Nanobody mutations at the interface with a Megasphaera Fic family protein

The target is a Fic family protein from Megasphaera, possibly a single domain of it: MMPLEEKITLFHQIWQTLSDFEKNDWREEFRIRFTCDSTSLDGSPLTLLDVKMVLIDGIIPREMRVPDYESVRGHDRAWNFVRGRAKAGIPLTEGLIKDLHRLVVPLAKTAGTYREQAARIRGSQAAFPAGEDIGRLMKDLINRMDRDEISNPLEKAVRLHGEFSKIQPFLSGNGKTARLLTNYTLLERGYPPISIKSSHQEAYFQALEAYVVKGDELPLYQFLKGCMEERLDEFIAMYGKSYRDFFGTSCKEGAP

The starting nanobody, numbered sequentially along the chain rather than by an antibody scheme: EVQLVESGGGLVKPGGSLRLSCAASGFRTGIYGRFWFRQAPGKEREFVSAIYWFGGTNYADSVKGRFTISRDNAKNSLYLQMNSLRAEDTAVYYCVTKRIGVYFDDQYWGQGTLVTVSS

In silico complex, binder last:
Amino acid sequence: MMPLEEKITLFHQIWQTLSDFEKNDWREEFRIRFTCDSTSLDGSPLTLLDVKMVLIDGIIPREMRVPDYESVRGHDRAWNFVRGRAKAGIPLTEGLIKDLHRLVVPLAKTAGTYREQAARIRGSQAAFPAGEDIGRLMKDLINRMDRDEISNPLEKAVRLHGEFSKIQPFLSGNGKTARLLTNYTLLERGYPPISIKSSHQEAYFQALEAYVVKGDELPLYQFLKGCMEERLDEFIAMYGKSYRDFFGTSCKEGAP
Amino acid sequence: EVQLVESGGGLVKPGGSLRLSCAASGFRTGIYGRFWFRQAPGKEREFVSAIYWFGGTNYADSVKGRFTISRDNAKNSLYLQMNSLRAEDTAVYYCVTKRIGVYFDDQYWGQGTLVTVSS
């Protein structure tokens, strides 16, 4: 099995050979996948086809509930926000996180405002900070992320995801916000974004629990690495022949 | 903002050698591909060589074995060693840097440096 960094290198080499149409097709596929997966993790019953109908076709399925519709639309607007900020090189700040949260939970009265209430997650053994500590903890987190020059982009994304989850700074929408921030961190550093399938939900929550309760980042790192590798392997399988055809047999793979 | 300045162009006889340099500044956090392109009079710009962040290189068939791309990350410098030069290598050579990522299409071009290969 190819190491992750070699897969990422090959991915970018292949990406450079794709047409604008193929690149846009990939971007739209990820947009739909990520929105579906992330909202499903928070309880949305919508299928991938439902999400495609809403975001691409402009069709509202007959039986769709307003909260499910708004959750998909809100997550998509949040994704556009994340992509734009990463492209522009806008630094991670508390203001950015609050603006992102307003998009994620557009119907919530507490959108963009840190919680004052105790946080509880059913089935978790975690104890979460008191509301009065949230501001300090988020400021400290942002400062640590800003100074982290050593970690590779995936390690940095894992730490942001895990530390954000330990804090639970909002009354709701923390999961979606954490997943969007993960991809912000990856995109900023040129890494491909990831999606966490709802079929992997149990493994995801177990890995996150180990981080939050025990401070053990390794399970979450391995889980998110697996999510990234799955998408990279699919991409390489789909477009790897195109790369060889583009450079021909006169160009050696991966090097002149 | 990324800024690129080429140097090292000039007049050289066929079979001779020349070394191009590109000074770069303004890199942001991220992955960047580094490239040389060239444009001969009356022709479109064409790819010459690339070096990627992990050190992998690529060359146009017309220059393989004669040209070597390299970099110095500490100085943010890109180089092109051109050996066994031919008349058809006469062109303006451009240093190009592209931000790598599925949502990034930023590319930055230097002003170019002229290489003339003639007797």

All structures and binding effects described here are computed predictions, not measurements.

1. The mutation I31W, in the nanobody's CDR1, ranks about level with the starting design, which remains the incumbent. Ile31 rests against target Arg189, and the much larger tryptophan finds no further partner. The binder shifts, bringing its Phe54 against target Ile8 while its Trp53 loses target Ile8 and His12. The extra bulk seems to rearrange contacts without a net gain.

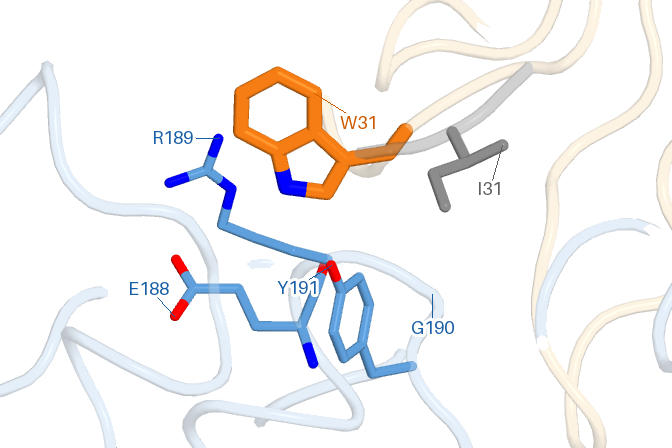
I31W near target Glu188, Arg189, Gly190 and Tyr191, with the old side chain in gray, the new one in orange and target residues in blue. Here and below, any dashes link polar atoms that lie close in one sampled model; the text goes by what most predictions agree on, which may be fewer bonds.

2. Y103I, in CDR3, makes no appreciable difference to the prediction and is not kept. Tyr103 lies against target Arg27, Trp79, Arg83 and Leu187. Isoleucine retains the last two and exchanges the others for Ala86 and Lys87, while binder Arg99 and Phe104 lose their contacts with Ala86. A branched hydrophobic side chain can apparently stand in for the ring here.

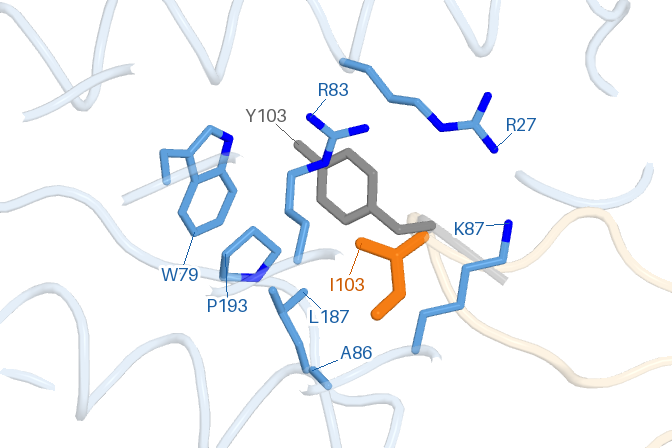
Y103I among target Arg27, Trp79, Arg83, Ala86, Lys87 and Leu187.

3. For F104Y, also in CDR3, the predicted effect is neutral, so the incumbent stays. Both rings lie against target Ala86 and Lys87. Where phenylalanine makes a nonpolar contact with target Leu187, tyrosine hydrogen-bonds to that residue's backbone. A hydroxyl must give up water to form such a bond, which may explain the even trade.

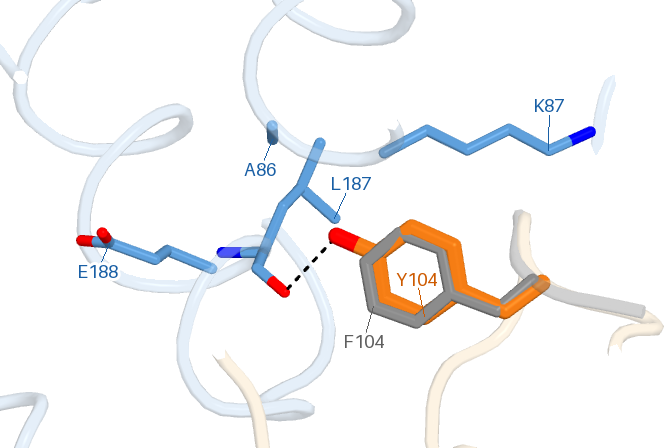
F104Y beside target Ala86, Lys87, Leu187 and Glu188.

4. The CDR3 mutant V102P roughly ties with the incumbent and is set aside. Like valine, proline sits against target Phe11, Trp15 and Trp26 and keeps a hydrogen bond from its backbone to target Arg27. The binder moves: its Phe54 reaches target Gln13 and its Tyr103 reaches target Trp26 and Pro193, but its Trp53 leaves target Ile8. Either compact, nonpolar residue seems to suit this aromatic cluster.

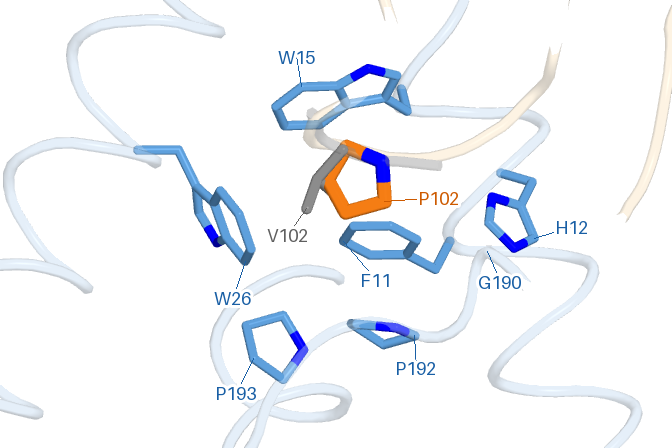
V102P with target Phe11, Trp15, Trp26 and Pro193.

5. I31R, in CDR1, leaves the ranking essentially unchanged, and Ile31 stays. Arginine preserves the contact with target Arg189, hydrogen-bonds to its backbone, touches target Tyr191 and forms a salt bridge with target Glu5. Meanwhile binder Trp53 loses target Ile8. That loss, together with the cost of desolvating and ordering a flexible charged side chain, may cancel the new interactions.

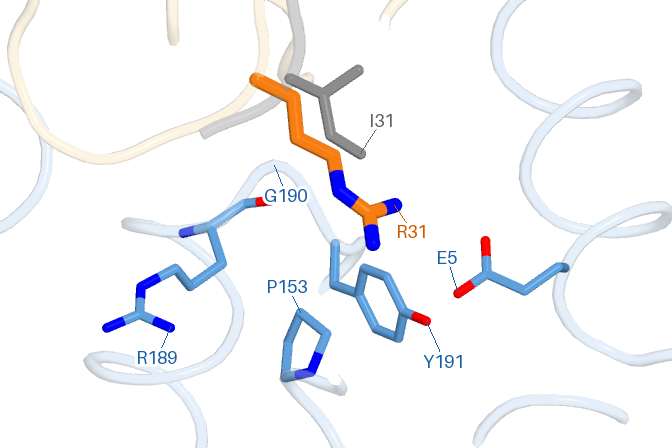
I31R near target Glu5, Arg189, Gly190 and Tyr191.

6. Y103D comes out behind in the prediction and is dropped. Aspartate forms salt bridges with target Arg27 and Arg83, but gives up the ring's packing against those arginines and against Trp79 and Leu187. The binder also shifts, and its Arg99 loses the hydrogen bonds to the backbone of target Ala86 and Lys87. Matching the nearby charges apparently does not make up for the lost nonpolar surface and hydrogen bonds.

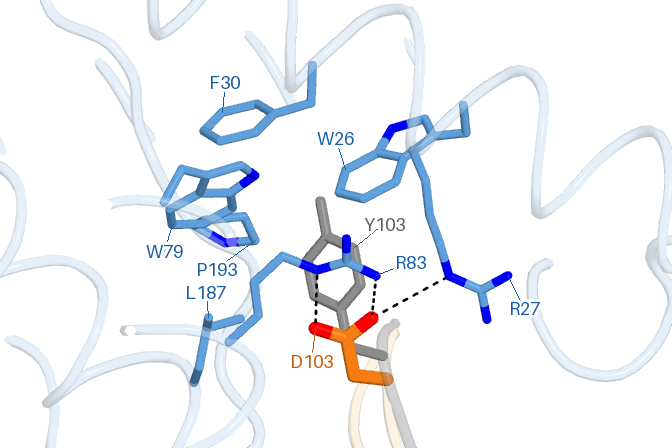
Y103D among target Arg27, Trp79, Arg83 and Leu187.

7. Y103A ranks far worse than the incumbent, which keeps its tyrosine. The prediction cannot place this mutant reliably on the target, so no new contacts can be described. A methyl group presumably cannot fill the space among target Arg27, Trp79, Arg83 and Leu187. Taken with the isoleucine and aspartate mutants, this suggests that position 103 needs substantial hydrophobic bulk, though not necessarily a ring.

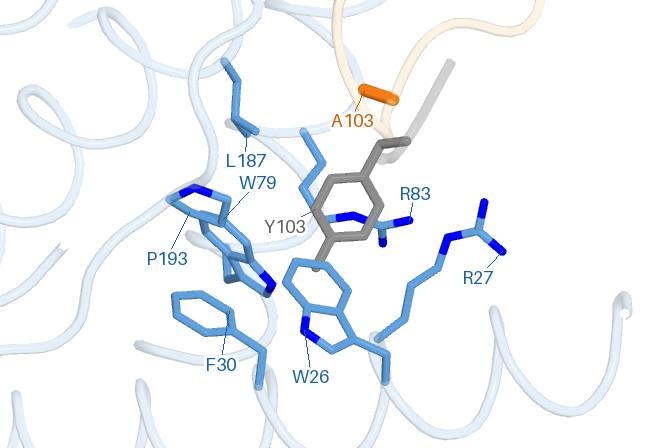
Y103A with target Arg27, Phe30, Trp79, Arg83 and Leu187.

8. The predicted effect of G56I, in CDR2, is positive, and this mutant becomes the incumbent. Glycine has no consistent contact with the target, whereas isoleucine reaches Glu6 and Thr9 on a target helix. Nearby, binder Phe54 trades target Thr9 for Ile8 and Tyr191. The gain plausibly comes from covering unused helix surface, since even polar residues offer carbon atoms for packing.

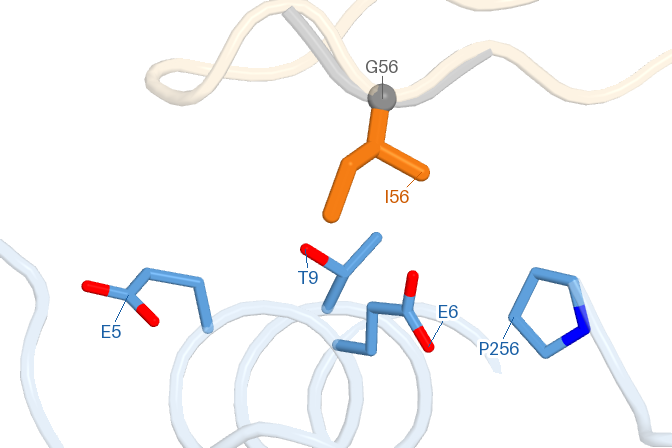
G56I near target Glu5, Glu6 and Thr9, with the old binder superimposed on the new pose.

9. F54I, in the same loop, ranks better and joins Ile56 in a new incumbent. Phe54 touches target Glu5, Ile8 and Tyr191; isoleucine keeps only Glu5, and the binder settles into a different position. The contacts alone do not explain the improvement, although a smaller side chain might let the loop sit more comfortably against the helix.

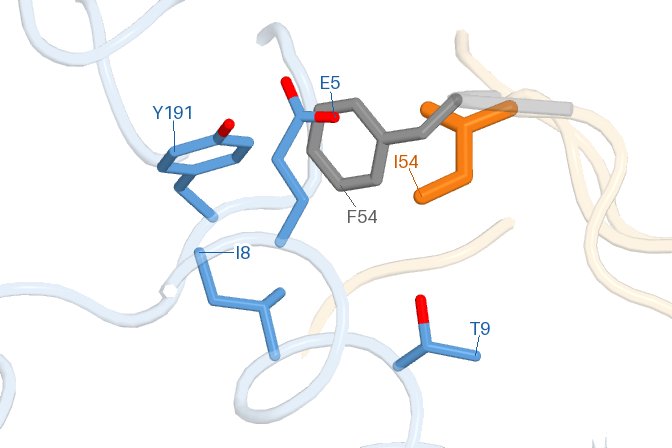
F54I beside target Glu5, Ile8, Thr9 and Tyr191.

10. With Y59N, in CDR2, the prediction is about the same and the incumbent stands. Tyr59 only grazes target Phe247, and asparagine has no lasting contact with the target. A side chain so peripheral probably has little to lose.

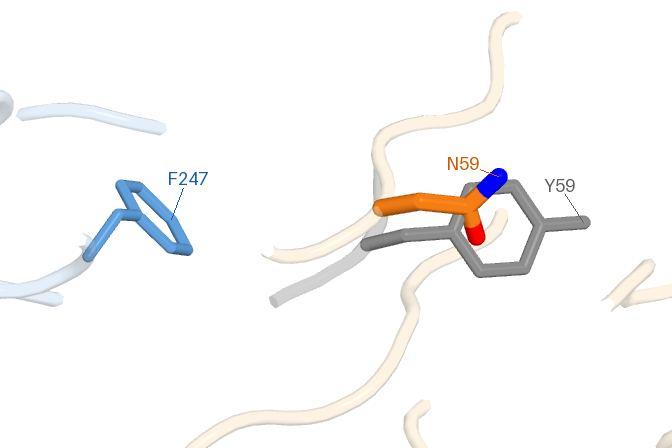
Y59N and target Phe247.

11. I56T has a negative predicted effect, so Ile56 is retained. Isoleucine rests against target Glu6 and Thr9, while threonine merely brushes Thr9 and Gln13. Both residues are beta-branched, but threonine is shorter and more polar. Since glycine also ranks below isoleucine, nonpolar reach toward the helix is the likely advantage.

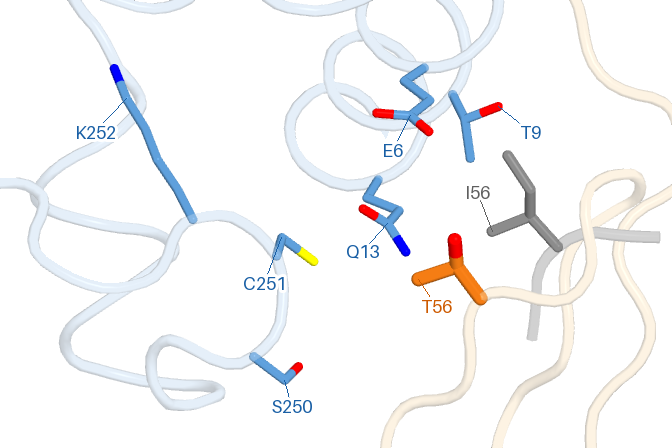
I56T near target Glu6, Thr9, Gln13 and Ser250.

12. The CDR3 mutant I100A comes out far behind in the prediction and is discarded. Alanine still touches target His12, as isoleucine does, but the binder shifts and its Arg99 loses the hydrogen bond to the backbone of target Ala86. These changes seem small for so large a penalty. Perhaps the bulk of Ile100 braces CDR3 in a way that a methyl group cannot.

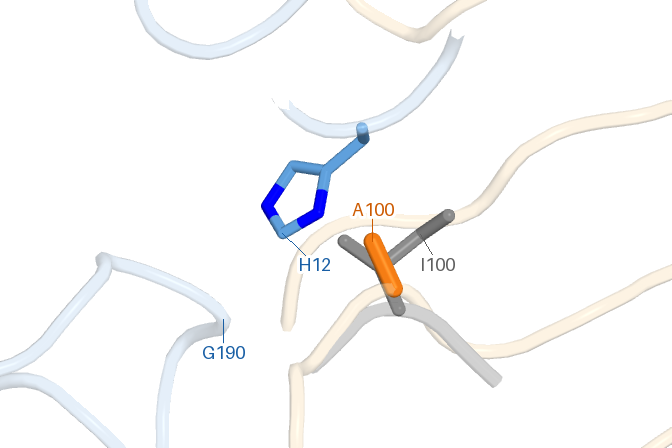
I100A with target His12 and Gly190.

13. W53F, in CDR2, ranks worse, leaving the incumbent in place. Trp53 lies against target Ile8 and His12, one helical turn apart, whereas phenylalanine makes only glancing contact with Ile8 and Thr9. Aromatic character alone appears insufficient, and the broader indole is probably what spans the turn.

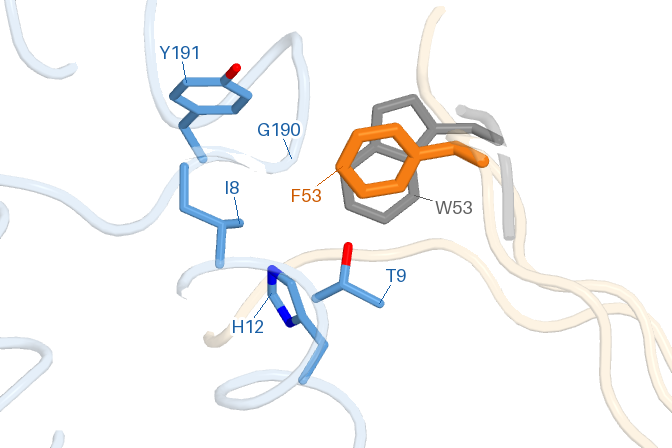
W53F beside target Ile8, Thr9 and His12.

14. Y52W, also in CDR2, comes out far ahead in the prediction and is carried forward with Ile54 and Ile56. Tyr52 contacts target Thr9 and Gln13; tryptophan keeps both and adds His12 and the loop residue Phe247. Elsewhere, binder Ile31 gains target Gly190, and the nanobody's framework residues Phe37 and Phe47 meet target Phe246. The larger ring seems to bridge the helix and the loop, extending an aromatic patch out to the framework.

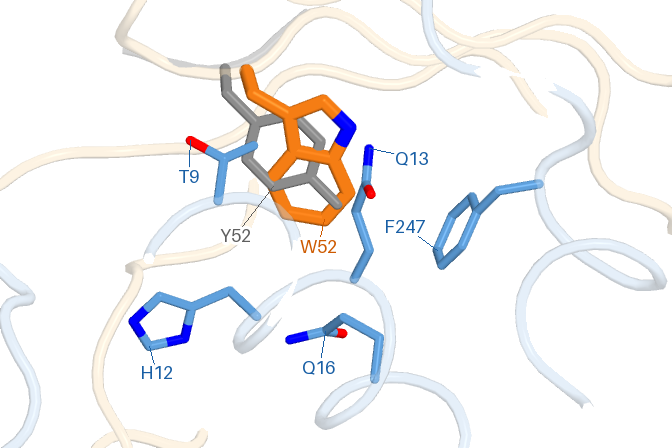
Y52W among target Thr9, His12, Gln13, Gln16 and Phe247.

15. For V102W, the predicted effect is strongly negative, and valine stays. Tryptophan keeps target Phe11 and Trp26 and the hydrogen bond from its backbone to Arg27. It loses target Trp15 and instead spreads against Arg27, Phe30, Pro192 and Pro193. Given that valine and proline both fit, the indole is probably too large for this pocket, and its extra neighbours may reflect crowding.

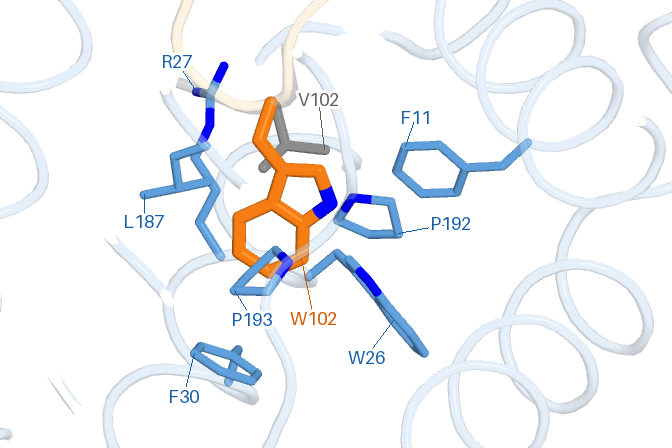
V102W among target Phe11, Trp26, Arg27, Phe30, Pro192 and Pro193.

16. V102I ranks on a par with the incumbent and is not adopted. Isoleucine keeps target Phe11 and Trp15 and the hydrogen bond to Arg27, while exchanging Trp26 for Pro193. Binder Asp105 switches its salt bridge from target Arg27 to Lys87. The pocket seems to tolerate one more carbon without rewarding it.

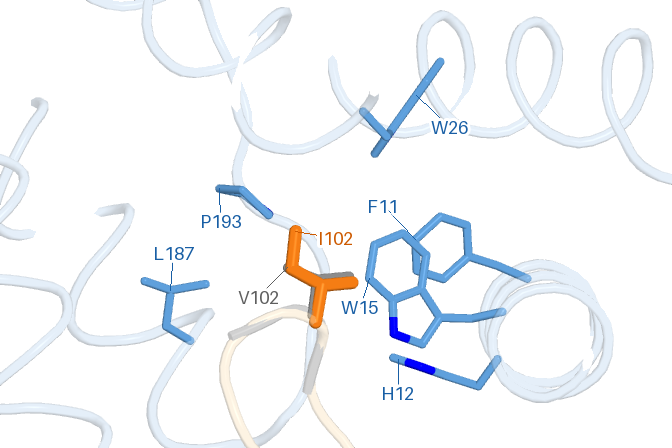
V102I with target Phe11, Trp15, Trp26 and Pro193.

17. R99K, in CDR3, comes out about even in the prediction, so the incumbent holds. Arg99 hydrogen-bonds to the backbone of target Ala86 and Lys87, whereas lysine only skims Lys87. Binder Arg28 also loses its bond to the backbone of target Ala88, and binder Phe104 loses target Leu187, while binder Trp52 gains target Gln16. The contacts do not readily explain the tie; possibly these hydrogen bonds are worth little more than bonds to water.

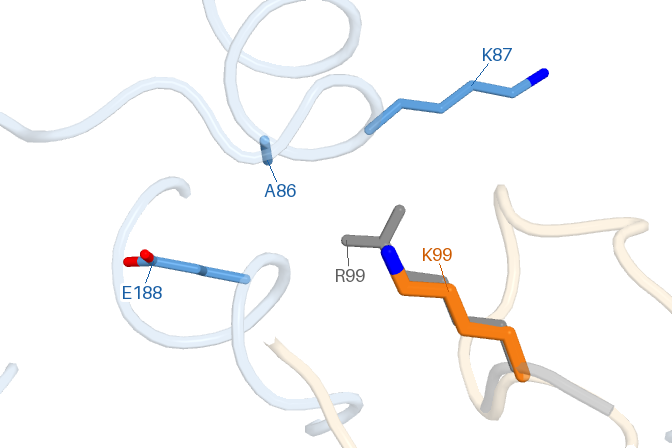
R99K beside target Ala86, Lys87 and Glu188.

The best design of the series carries Y52W, F54I and G56I, ranks far better than the start and has a confidently predicted interface: EVQLVESGGGLVKPGGSLRLSCAASGFRTGIYGRFWFRQAPGKEREFVSAIWWIGITNYADSVKGRFTISRDNAKNSLYLQMNSLRAEDTAVYYCVTKRIGVYFDDQYWGQGTLVTVSS

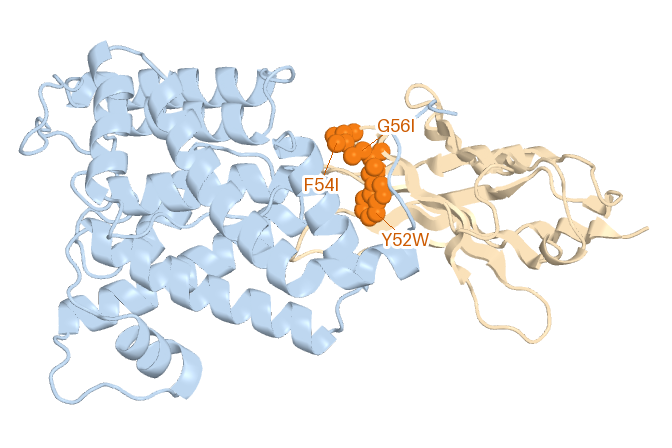
The whole final complex, with the target in pale blue, the binder in pale orange and the side chains changed by Y52W, F54I and G56I as orange spheres.

Against this target, the predictions favor hydrophobic side chains sized to their sites. In CDR2, which covers the target helix from Glu5 to Gln13, they prefer tryptophan at binder position 52, where it also reaches target Phe247, and at 53, where it spans target Ile8 and His12. Isoleucine is favored over phenylalanine at 54, and over glycine or threonine at 56.

In CDR3, the predictions favor the bulk of isoleucine at 100, against target His12. Position 102 calls for a compact nonpolar residue, whether valine, proline or isoleucine, in the pocket lined by target Phe11, Trp15 and Trp26. Position 103 calls for a sizeable one, tyrosine or isoleucine, against target Arg83 and Leu187.

The substitutions tried at binder positions 31, 59, 99 and 104 make little predicted difference, even when they add hydrogen bonds or a salt bridge. The changes to avoid, according to the predictions, are alanine at 100 or 103, aspartate at 103, tryptophan at 102, and smaller side chains at 52, 53 or 56.